# Changing a minibinder against a Campylobacter ComF family protein

The target is a ComF family protein from Campylobacter.

Target sequence: MKCFNCEEFALLGFCDKCKENLKELSLSIRMLDKNFKVYSFYKYEQIKHLLYSKHHFYGYFVFNMLAKLSFKKFKHFFNPDIKINAIALDDKVENLLYSHSAILLRYLKSKNIKPVYGALHAQSNVKYSGQNMQFRQQNKRNYKLLKKINHPVILVDDVVTSGSSLLEAKELLEKNKIFVLFALVLADAKE

Starting binder: MRKVVEVKDDEGNIVRLVLEKAESDDPNKFVLTITYKGKTKKYDVEVSGLGFSDYKNILVLSGLDEKYFLIVDINVYKDGTIKIETKVKRFPRN

The two are predicted to dock like this:
């Protein structure tokens, strides 16, 4: 069997060398507006190949490994003493029987951080991943809030590019009087 | 090192923050003390190697009372500069 990262022999998805390399996080911060930070755990070029797995069945295993090494560790940096919710930009389960965003959310669960699944739905099926910045800025996702949210929110996605989707989701939540704290993503694909 | 920041809620009550080095030989350990309406909370914070190469970030969320919470965003730079950003926010309504 081949390692999902390097294609050398691996019994169960990742060889030991690739696991060790992925444990070394490249935590970075980007400001999308004056008061909205986006935290990323990896450089995009390091995991770009792995992020495409979300379109395939084996992506379940890839995203669990990535989230375990990154999102699960987030509590070492952030341990709130108030209740907060984590919600993904879109965690709808479709033909692959899993949602990569729902996997990321699951690893954030802690004493005061509660994932809320199915809270946001993108009414447009436009995928920003793999599209240039001009297309992303011109094409809105038109998010809809499907659940009652009673706590401050962390937004979650796999990749930030222009940040347009995150800003659109934040604006929707703020219109519903929900405070958005910041966003967490696996990688920042700065263009 | 000792940093003091004061902010107010929208009713004029003062939130006082004190960031200082912990009683430890570890230069990366700090204590954040938050005082509001006579009540004090302490947070043990550790500046680690995680973050941007030129600064490290510490994020604290503290409940002040049933109405307000505090966001504390601490950046510690290589040159020893510490920047503390503080916002008092209301809890979302049901």
């Amino acid at each position: 069997m081949k390692c999902f990262n390097c294609e050398e022999f691996a019994l169960l998805g990742f060889c030991d060398k690739c696991k060790e390399n992925l444990k070394e996080l490249s935590l970075s911060i980007r400001m999308l507006d004056k008061n909205f930070k986006v935290y990323s755990f990896y450089k995009y070029e390091q995991i770009k190949h792995l992020l495409y797995s979300k379109h395939h069945f084996y992506g379940y295993f890839v995203f669990n490994m990535l989230a375990k090494l990154s999102f699960k560790k987030f509590k070492h940096f952030f341990n709130p003493d108030i209740k907060i919710n984590a919600i993904a930009l879109d965690d709808k389960v479709e033909n692959l029987l899993y949602s990569h965003s729902a996997i990321l959310l699951r690893y954030l669960k802690s004493k005061n951080i509660k994932p809320v699944y199915g809270a946001l739905h993108a009414q447009s099926n436009v995928k920003y991943s793999g599209q240039n910045m001009q297309f992303r800025q011109q094409n809105k996702r038109n998010y809809k809030l499907l659940k009652k949210i009673n706590h401050p929110v962390i937004l979650v996605d796999d990749v930030v590019t222009s940040g347009s989707s995150l800003l659109e989701a934040k604006e929707l939540l703020e219109k519903n009087k929900i405070f958005v704290l910041f966003a967490l993503v696996l990688a920042d694909a700065k263009e | 090192m000792r940093k003091v920041v004061e902010v107010k809620d929208d009713e004029g009550n003062i939130v006082r923050l004190v960031l200082e080095k912990a009683e430890s030989d570890d230069p990366n350990k700090f204590v954040l003390t938050i005082t509001y309406k006579g009540k004090t909370k302490k947070y043990d914070v550790e500046v680690s190697g995680l973050g941007f190469s030129d600064y490290k970030n510490i994020l604290v969320l503290s409940g002040l009372d049933e109405k307000y919470f505090l966001i504390v965003d601490i950046n510690v730079y290589k040159d020893g500069t510490i920047k503390i950003e503080t916002k008092v926010k209301r809890f979302p309504r049901n």

All structures and outcomes here are computed predictions, untested by experiment.

## Leucine 50 to tyrosine, glycine 51 to alanine

What happens when two residues in a binder loop grow? Leu50 rests against the target's Phe77, and Gly51 grazes its Leu27.

Predicted binding is essentially unchanged. Neither replacement keeps a steady contact, though binder Phe52 picks up target Leu27. The starting design remains the baseline.

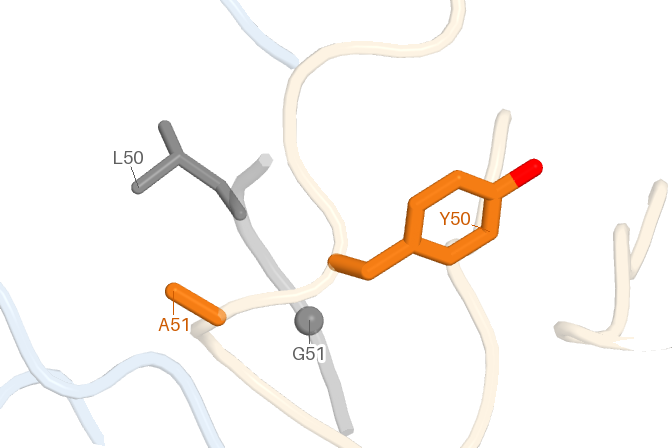
Leucine 50 to tyrosine and glycine 51 to alanine, with the old binder overlaid on the new pose and no target residue near enough to draw; close-ups show old side chains gray, new ones orange and target residues blue. Only one of the repeated predictions is pictured each time, with dashes for its possible hydrogen bonds; some don't hold up in repeat predictions, and the text doesn't count them.

## Serine 48 to isoleucine, leucine 61 to asparagine

Can a strand position turn polar while a loop turns greasier? Ser48 skims target Phe77. Leu61, on strand 5, nestles against target Phe78, Pro80, Ile82 and Leu181 and makes a backbone hydrogen bond with Asp81.

The calculation disfavors this variant. Ile48 reaches target His76, but Asn61 touches only Asp81. Abandoning the hydrophobic patch is the likely cost.

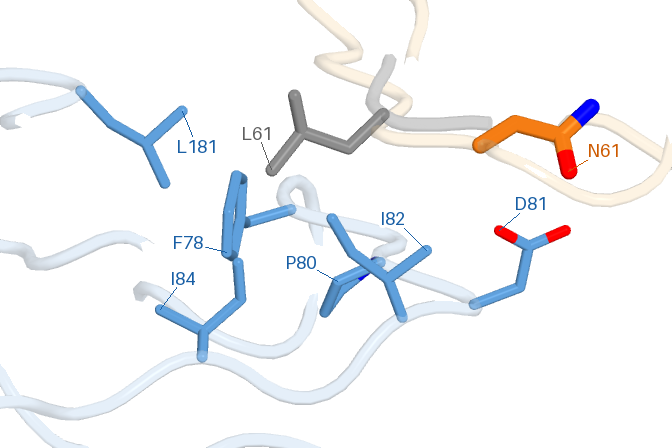
Leucine 61 to asparagine, beside target Phe78, Pro80, Asp81, Ile82 and Leu181.

## Leucine 59 to glutamate, leucine 61 to glutamine

What if both these strand leucines become polar? Leu59 meets target Phe78 and Phe182, adjoining Leu61's patch.

The predicted loss is large, and no reliable pose emerges. Burying a charge and an amide against hydrocarbon probably costs too much.

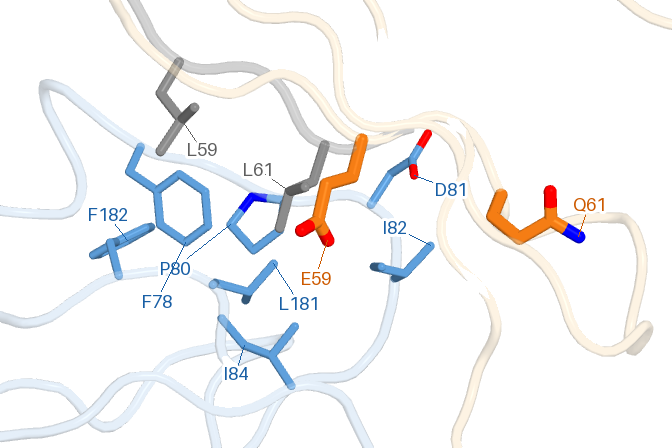
Leucine 59 to glutamate and leucine 61 to glutamine, overlaid on the earlier pose near target Phe78, Ile82, Leu181 and Phe182.

## Tyrosine 43 to phenylalanine, phenylalanine 69 to arginine

How do changes to two aromatics fare? Tyr43 hydrogen-bonds to target Asp81, while Phe69 lies against target Ile82, Pro152 and Phe179.

Computed binding goes down. Phe43 has no hydroxyl to offer Asp81, and Arg69 keeps only Ile82. Either loss could be responsible.

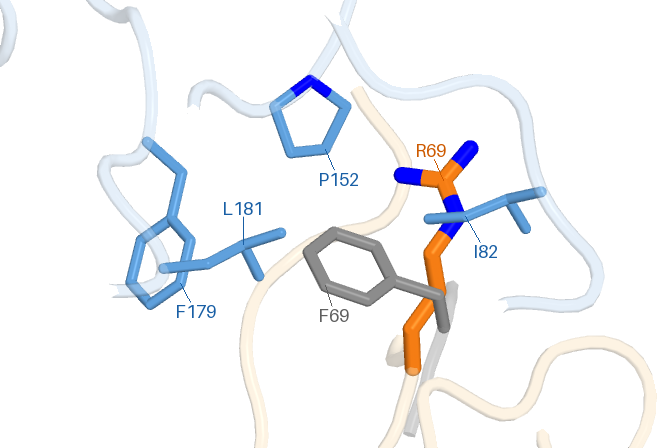
Phenylalanine 69 to arginine, with target Ile82, Pro152, Phe179 and Leu181.

## Glycine 51 to isoleucine, phenylalanine 52 to tyrosine

Does extra bulk in the loop matter? Gly51 hardly reaches target Leu27, and Phe52 leans on target Ser28.

The calculation registers little difference. Ile51 adds contacts with target Leu27 and Ile29, and Tyr52 keeps Ser28, so more contact need not mean better predicted binding.

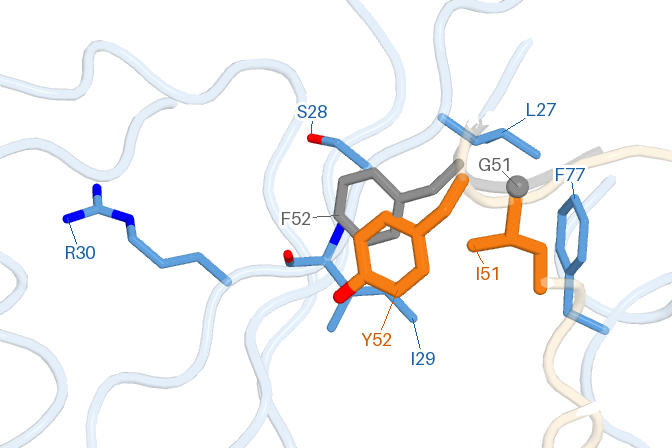
Glycine 51 to isoleucine and phenylalanine 52 to tyrosine, near target Leu27, Ser28 and Ile29.

## Phenylalanine 52 to proline, serine 62 to glycine

What about altering backbone flexibility? Phe52 touches target Ser28, and Ser62 brushes target Asp81 and Ile82.

The predicted effect is neutral. Pro52 has no stable contact and Gly62 stays marginal, suggesting that the ring at 52 is dispensable.

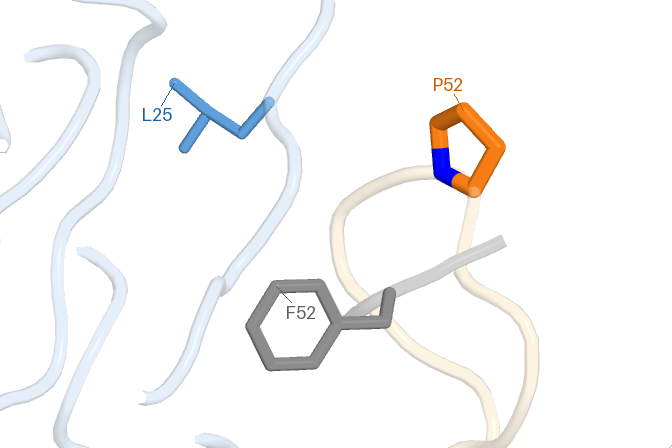
Phenylalanine 52 to proline, with the old binder overlaid on the new pose near target Leu25.

## Leucine 59 to alanine, leucine 61 to phenylalanine

Can bulk move along strand 5? These two leucines share target Phe78 and cover the hydrophobic surface around it.

The variant is predicted to impair binding. Phe61 keeps the old contacts and adds target Phe182, while Ala59 offers only a backbone bond to Asn79. The ring may fit poorly, or alanine may leave a gap.

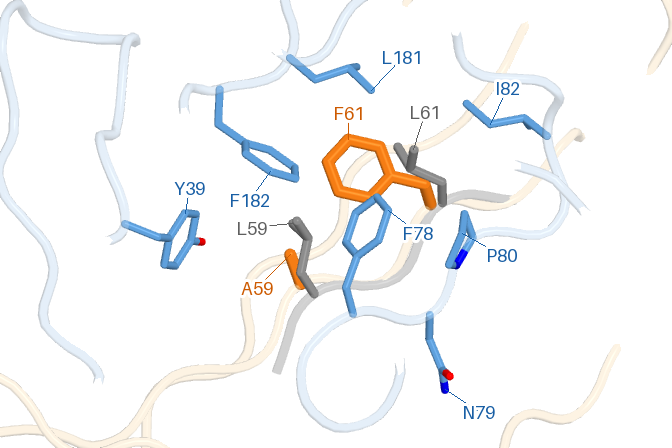
Leucine 59 to alanine and leucine 61 to phenylalanine, around target Phe78, Asn79, Ile82 and Phe182.

## Asparagine 57 to tryptophan, phenylalanine 69 to isoleucine

What if one position gains a ring and another loses one? Asn57 touches target Ile29 and hydrogen-bonds to Tyr39; Phe69 covers target Ile82, Pro152 and Phe179.

Computed binding holds roughly level, although the pose shifts. Trp57 spreads across target Leu27, Tyr39, Phe74 and Phe77, while Ile69 lets go of Pro152. Gains and losses may cancel.

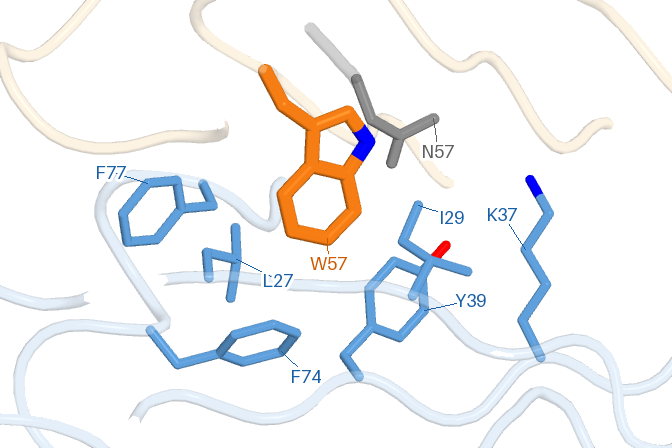
Asparagine 57 to tryptophan, among target Leu27, Tyr39, Phe74 and Phe77.

## Phenylalanine 52 to serine, aspartate 73 to lysine

How does a smaller loop residue combine with a charge reversal? Phe52 sits on target Ser28, and Asp73, on strand 6, forms a salt bridge with target Lys37.

The calculation strongly disfavors the pair. Ser52 just grazes target Ile29, and Lys73 puts a positive charge beside Lys37. Since proline was tolerated at 52, repulsion is the likelier cause.

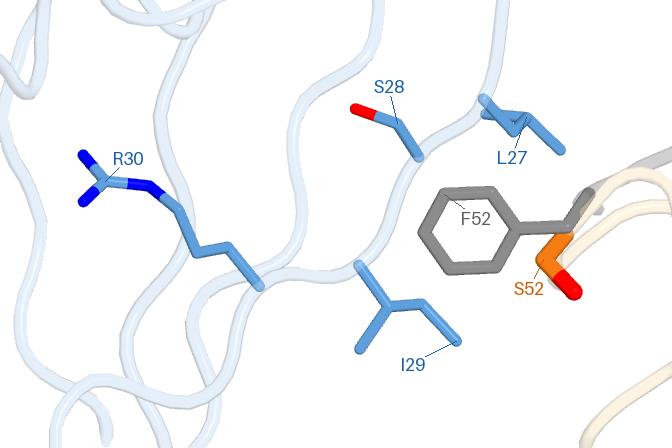
Phenylalanine 52 to serine, near target Leu27, Ser28 and Ile29.

## Leucine 59 to phenylalanine, lysine 89 to arginine

What do larger side chains of similar chemistry bring? Leu59 contacts target Phe78 and Phe182, and Lys89 lies along target Phe179.

The result is a predicted loss. Both replacements keep the same partners, so the contacts leave it unexplained.

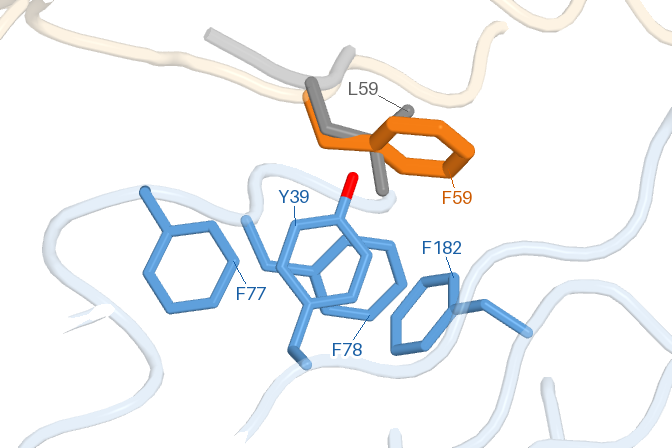
Leucine 59 to phenylalanine, with target Tyr39, Phe77, Phe78 and Phe182.

## Leucine 50 to serine, lysine 87 to arginine

How much do these two positions count? Leu50 touches target Phe77, while Lys87 scarcely reaches target Asn35.

Predicted binding stays about where it was. Ser50 skims target Leu25, Ser26 and Leu27, and Arg87 settles against Asn35. Position 50 again looks permissive.

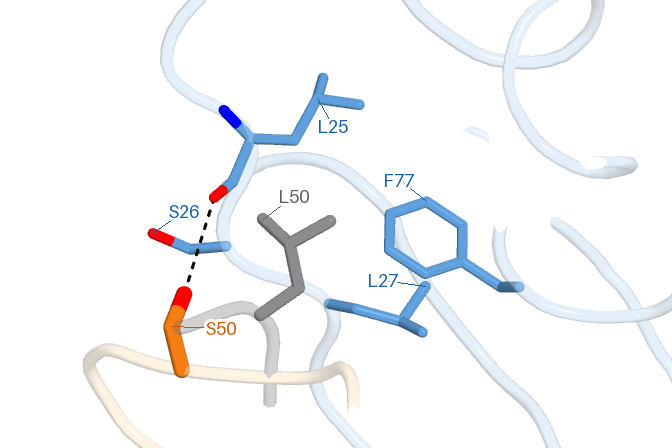
Leucine 50 to serine, near target Leu25, Ser26, Leu27 and Phe77.

## Leucine 50 to serine, leucine 61 to phenylalanine

What if that serine accompanies a ring at 61? Leu50 meets target Phe77, and Leu61 fills the patch around target Phe78 and Ile82.

The predicted effect is negative, even though Ser50 hydrogen-bonds to target Ser28 and Phe61 adds Phe182. Ser50 was tolerated before, so suspicion falls on Phe61, perhaps too bulky here.

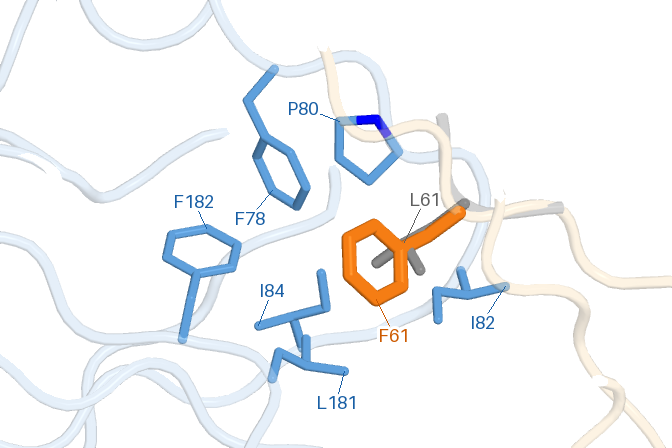
Leucine 61 to phenylalanine, against target Phe78, Pro80, Ile82, Leu181 and Phe182.

## Leucine 59 to isoleucine, glycine 63 to asparagine

How does strand 5 respond to a moved branch and an added amide? Leu59 touches target Phe78 and Phe182, and Gly63's backbone hydrogen-bonds to target Asp81.

Computed binding goes up, and this variant becomes the baseline. Ile59 keeps both rings, adds target Tyr39 and forms backbone bonds with Phe77 and Asn79. Asn63 trades the Asp81 bond for contact with Ile82. Isoleucine's preference for strands may steady the backbone pairing, though either change could be responsible.

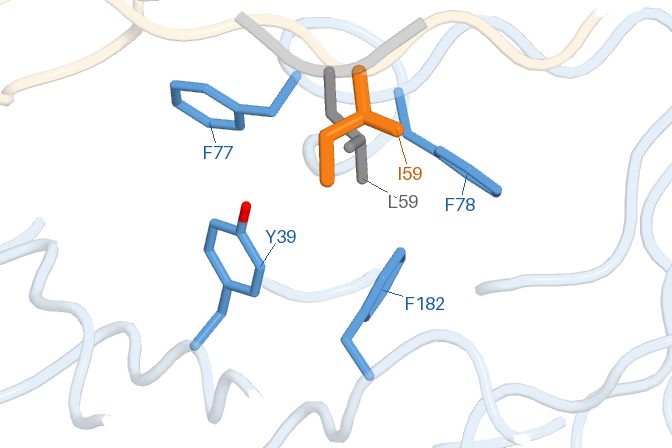
Leucine 59 to isoleucine, with target Tyr39, Phe77, Phe78 and Phe182.

## Isoleucine 58 to lysine, phenylalanine 69 to valine

What follows from charging one hydrophobic position and shrinking another? In this baseline, Ile58 rests on target Phe77, and Phe69 spans target Ile82, Pro152 and Phe179.

A large predicted loss follows. Lys58 touches Phe77 and Asn79, but Val69 retains only Ile82. Binder Asn57 also loses its bond to target Tyr39, and binder Pro92 leaves Asn150 and His151. Valine may be too short, although lysine could share the blame.

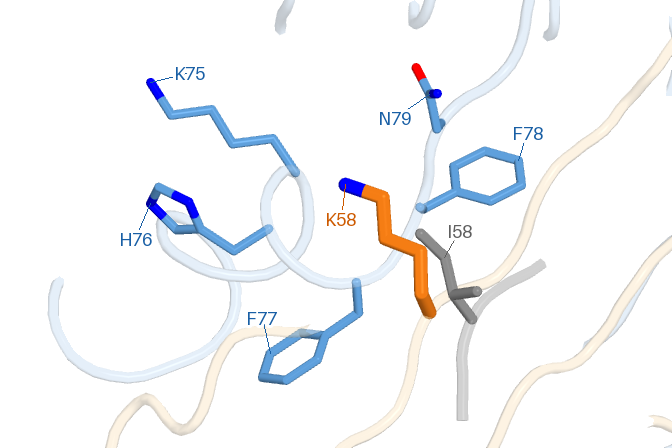
Isoleucine 58 to lysine, near target His76, Phe77, Phe78 and Asn79.

## Lysine 41 to isoleucine, phenylalanine 69 to methionine

How do two aliphatic replacements perform? Lys41, on strand 4, forms a salt bridge with target Asp81, and Phe69 covers the patch around target Phe179.

Computed binding drops sharply. Met69 keeps the ring's partners and adds target Leu181, whereas Ile41 makes no lasting contact. Binder Asn57 and Pro92 lose the same contacts as in the previous variant. The broken salt bridge is a plausible cause, but methionine cannot be cleared.

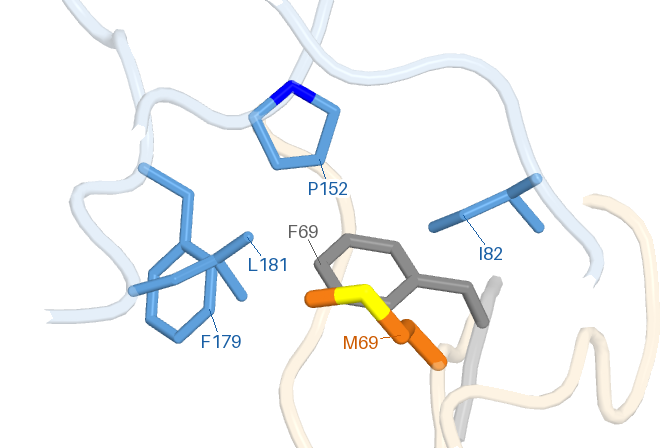
Phenylalanine 69 to methionine, with target Ile82, Pro152, Phe179 and Leu181.

## Asparagine 57 to glutamine, lysine 89 to glutamate

What do a longer amide and a reversed charge do? Asn57 hydrogen-bonds to target Tyr39, and Lys89, on strand 7, lies against target Phe179.

The calculation favors this variant, making it the new baseline. Both replacements keep those interactions. Elsewhere, binder Leu50 gains target Leu25, Ile59 loses target Phe182, and Lys87 loses a bond to target Asn35. The contacts offer no clear explanation.

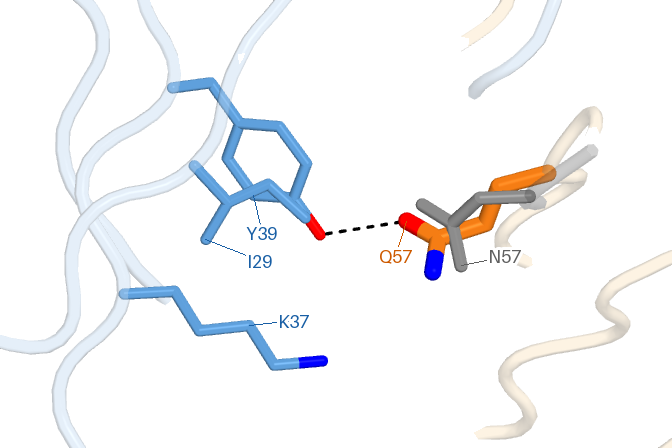
Asparagine 57 to glutamine, near target Ile29, Lys37 and Tyr39.

## Glutamine 57 to leucine, lysine 87 to glutamate

What happens without the amide, and with another lysine turned acidic? Gln57 hydrogen-bonds to target Tyr39, while Lys87 only brushes target Asn35.

The changes are predicted to impair binding. Leu57 touches Tyr39 but cannot hydrogen-bond through its side chain, and Glu87 has no steady partner. The missing bond may matter.

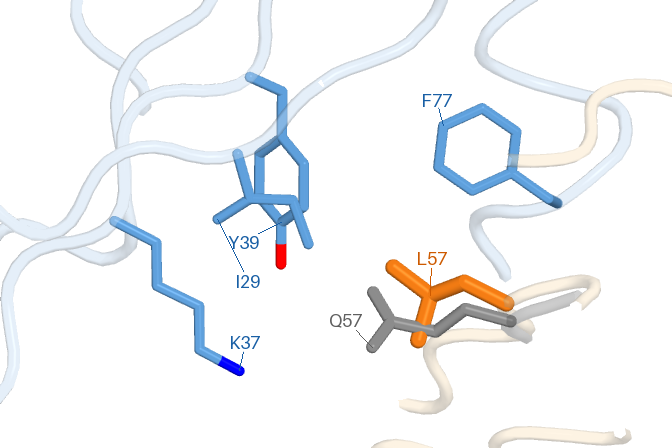
Glutamine 57 to leucine, with target Ile29, Lys37, Tyr39 and Phe77.

## Glutamine 57 to leucine, proline 92 to lysine

How does that leucine fare alongside a change in the tail? Gln57 bonds to target Tyr39, and Pro92 tucks against target Asn150, His151, Pro152 and Ile178.

The predicted effect is negative. Leu57 again loses the bond, and Lys92 moves to target Lys177 and Phe179. Two losses with Leu57 implicate it, though neither isolates it.

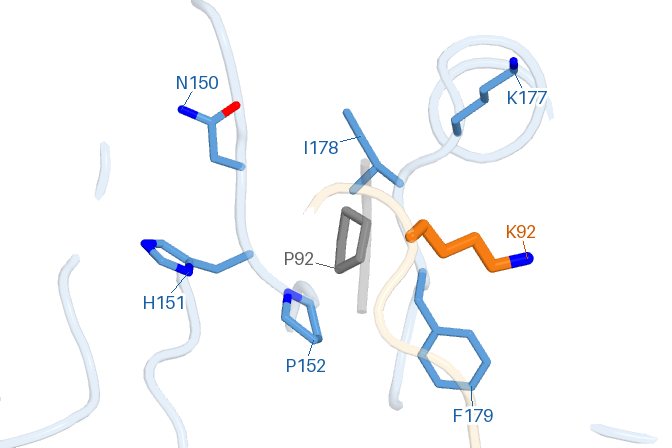
Proline 92 to lysine, near target His151, Pro152, Lys177 and Phe179.

## What this target wants

The best design carries forward Gln57, Ile59, Asn63 and Glu89. It shows a large predicted gain over the start, with a confidently modelled interface.

Final binder: MRKVVEVKDDEGNIVRLVLEKAESDDPNKFVLTITYKGKTKKYDVEVSGLGFSDYKQIIVLSNLDEKYFLIVDINVYKDGTIKIETKVERFPRN

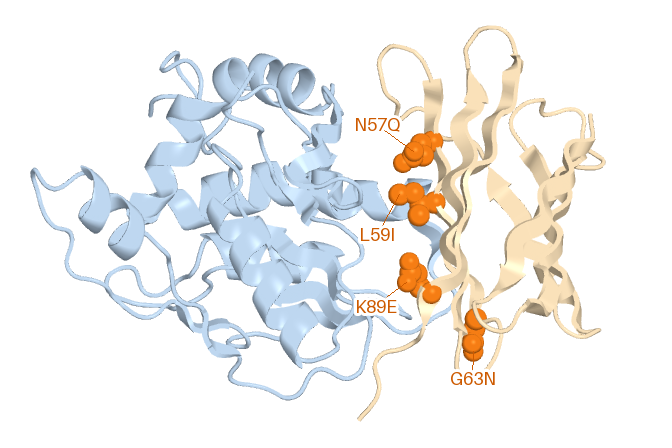
The final complex, with the target pale blue, the binder pale orange and changed side chains as orange spheres.

The predictions favor a binder strand that pairs its backbone with target Phe77, Asn79 and Asp81 and presents medium-sized aliphatic side chains, Ile59 and Leu61, to the patch around Phe78. Variants with polar or aromatic residues at either position are disfavored.

Beside that strand, they favor keeping binder Phe69 against target Ile82, Pro152 and Phe179, and Pro92 near His151. Isoleucine at 69 is tolerated in one shifted pose, while variants carrying arginine, valine or methionine there show predicted losses.

The favored polar partners are binder Lys41 and Tyr43 for target Asp81, binder Asp73 for target Lys37, and an amide at 57 for target Tyr39. Tryptophan at 57 is also tolerated, but leucine there looks worth avoiding, as does a positive charge at 73. The binder loop from 50 to 52 accepts varied side chains with little predicted effect. Because every variant pairs two changes, these preferences remain inferences.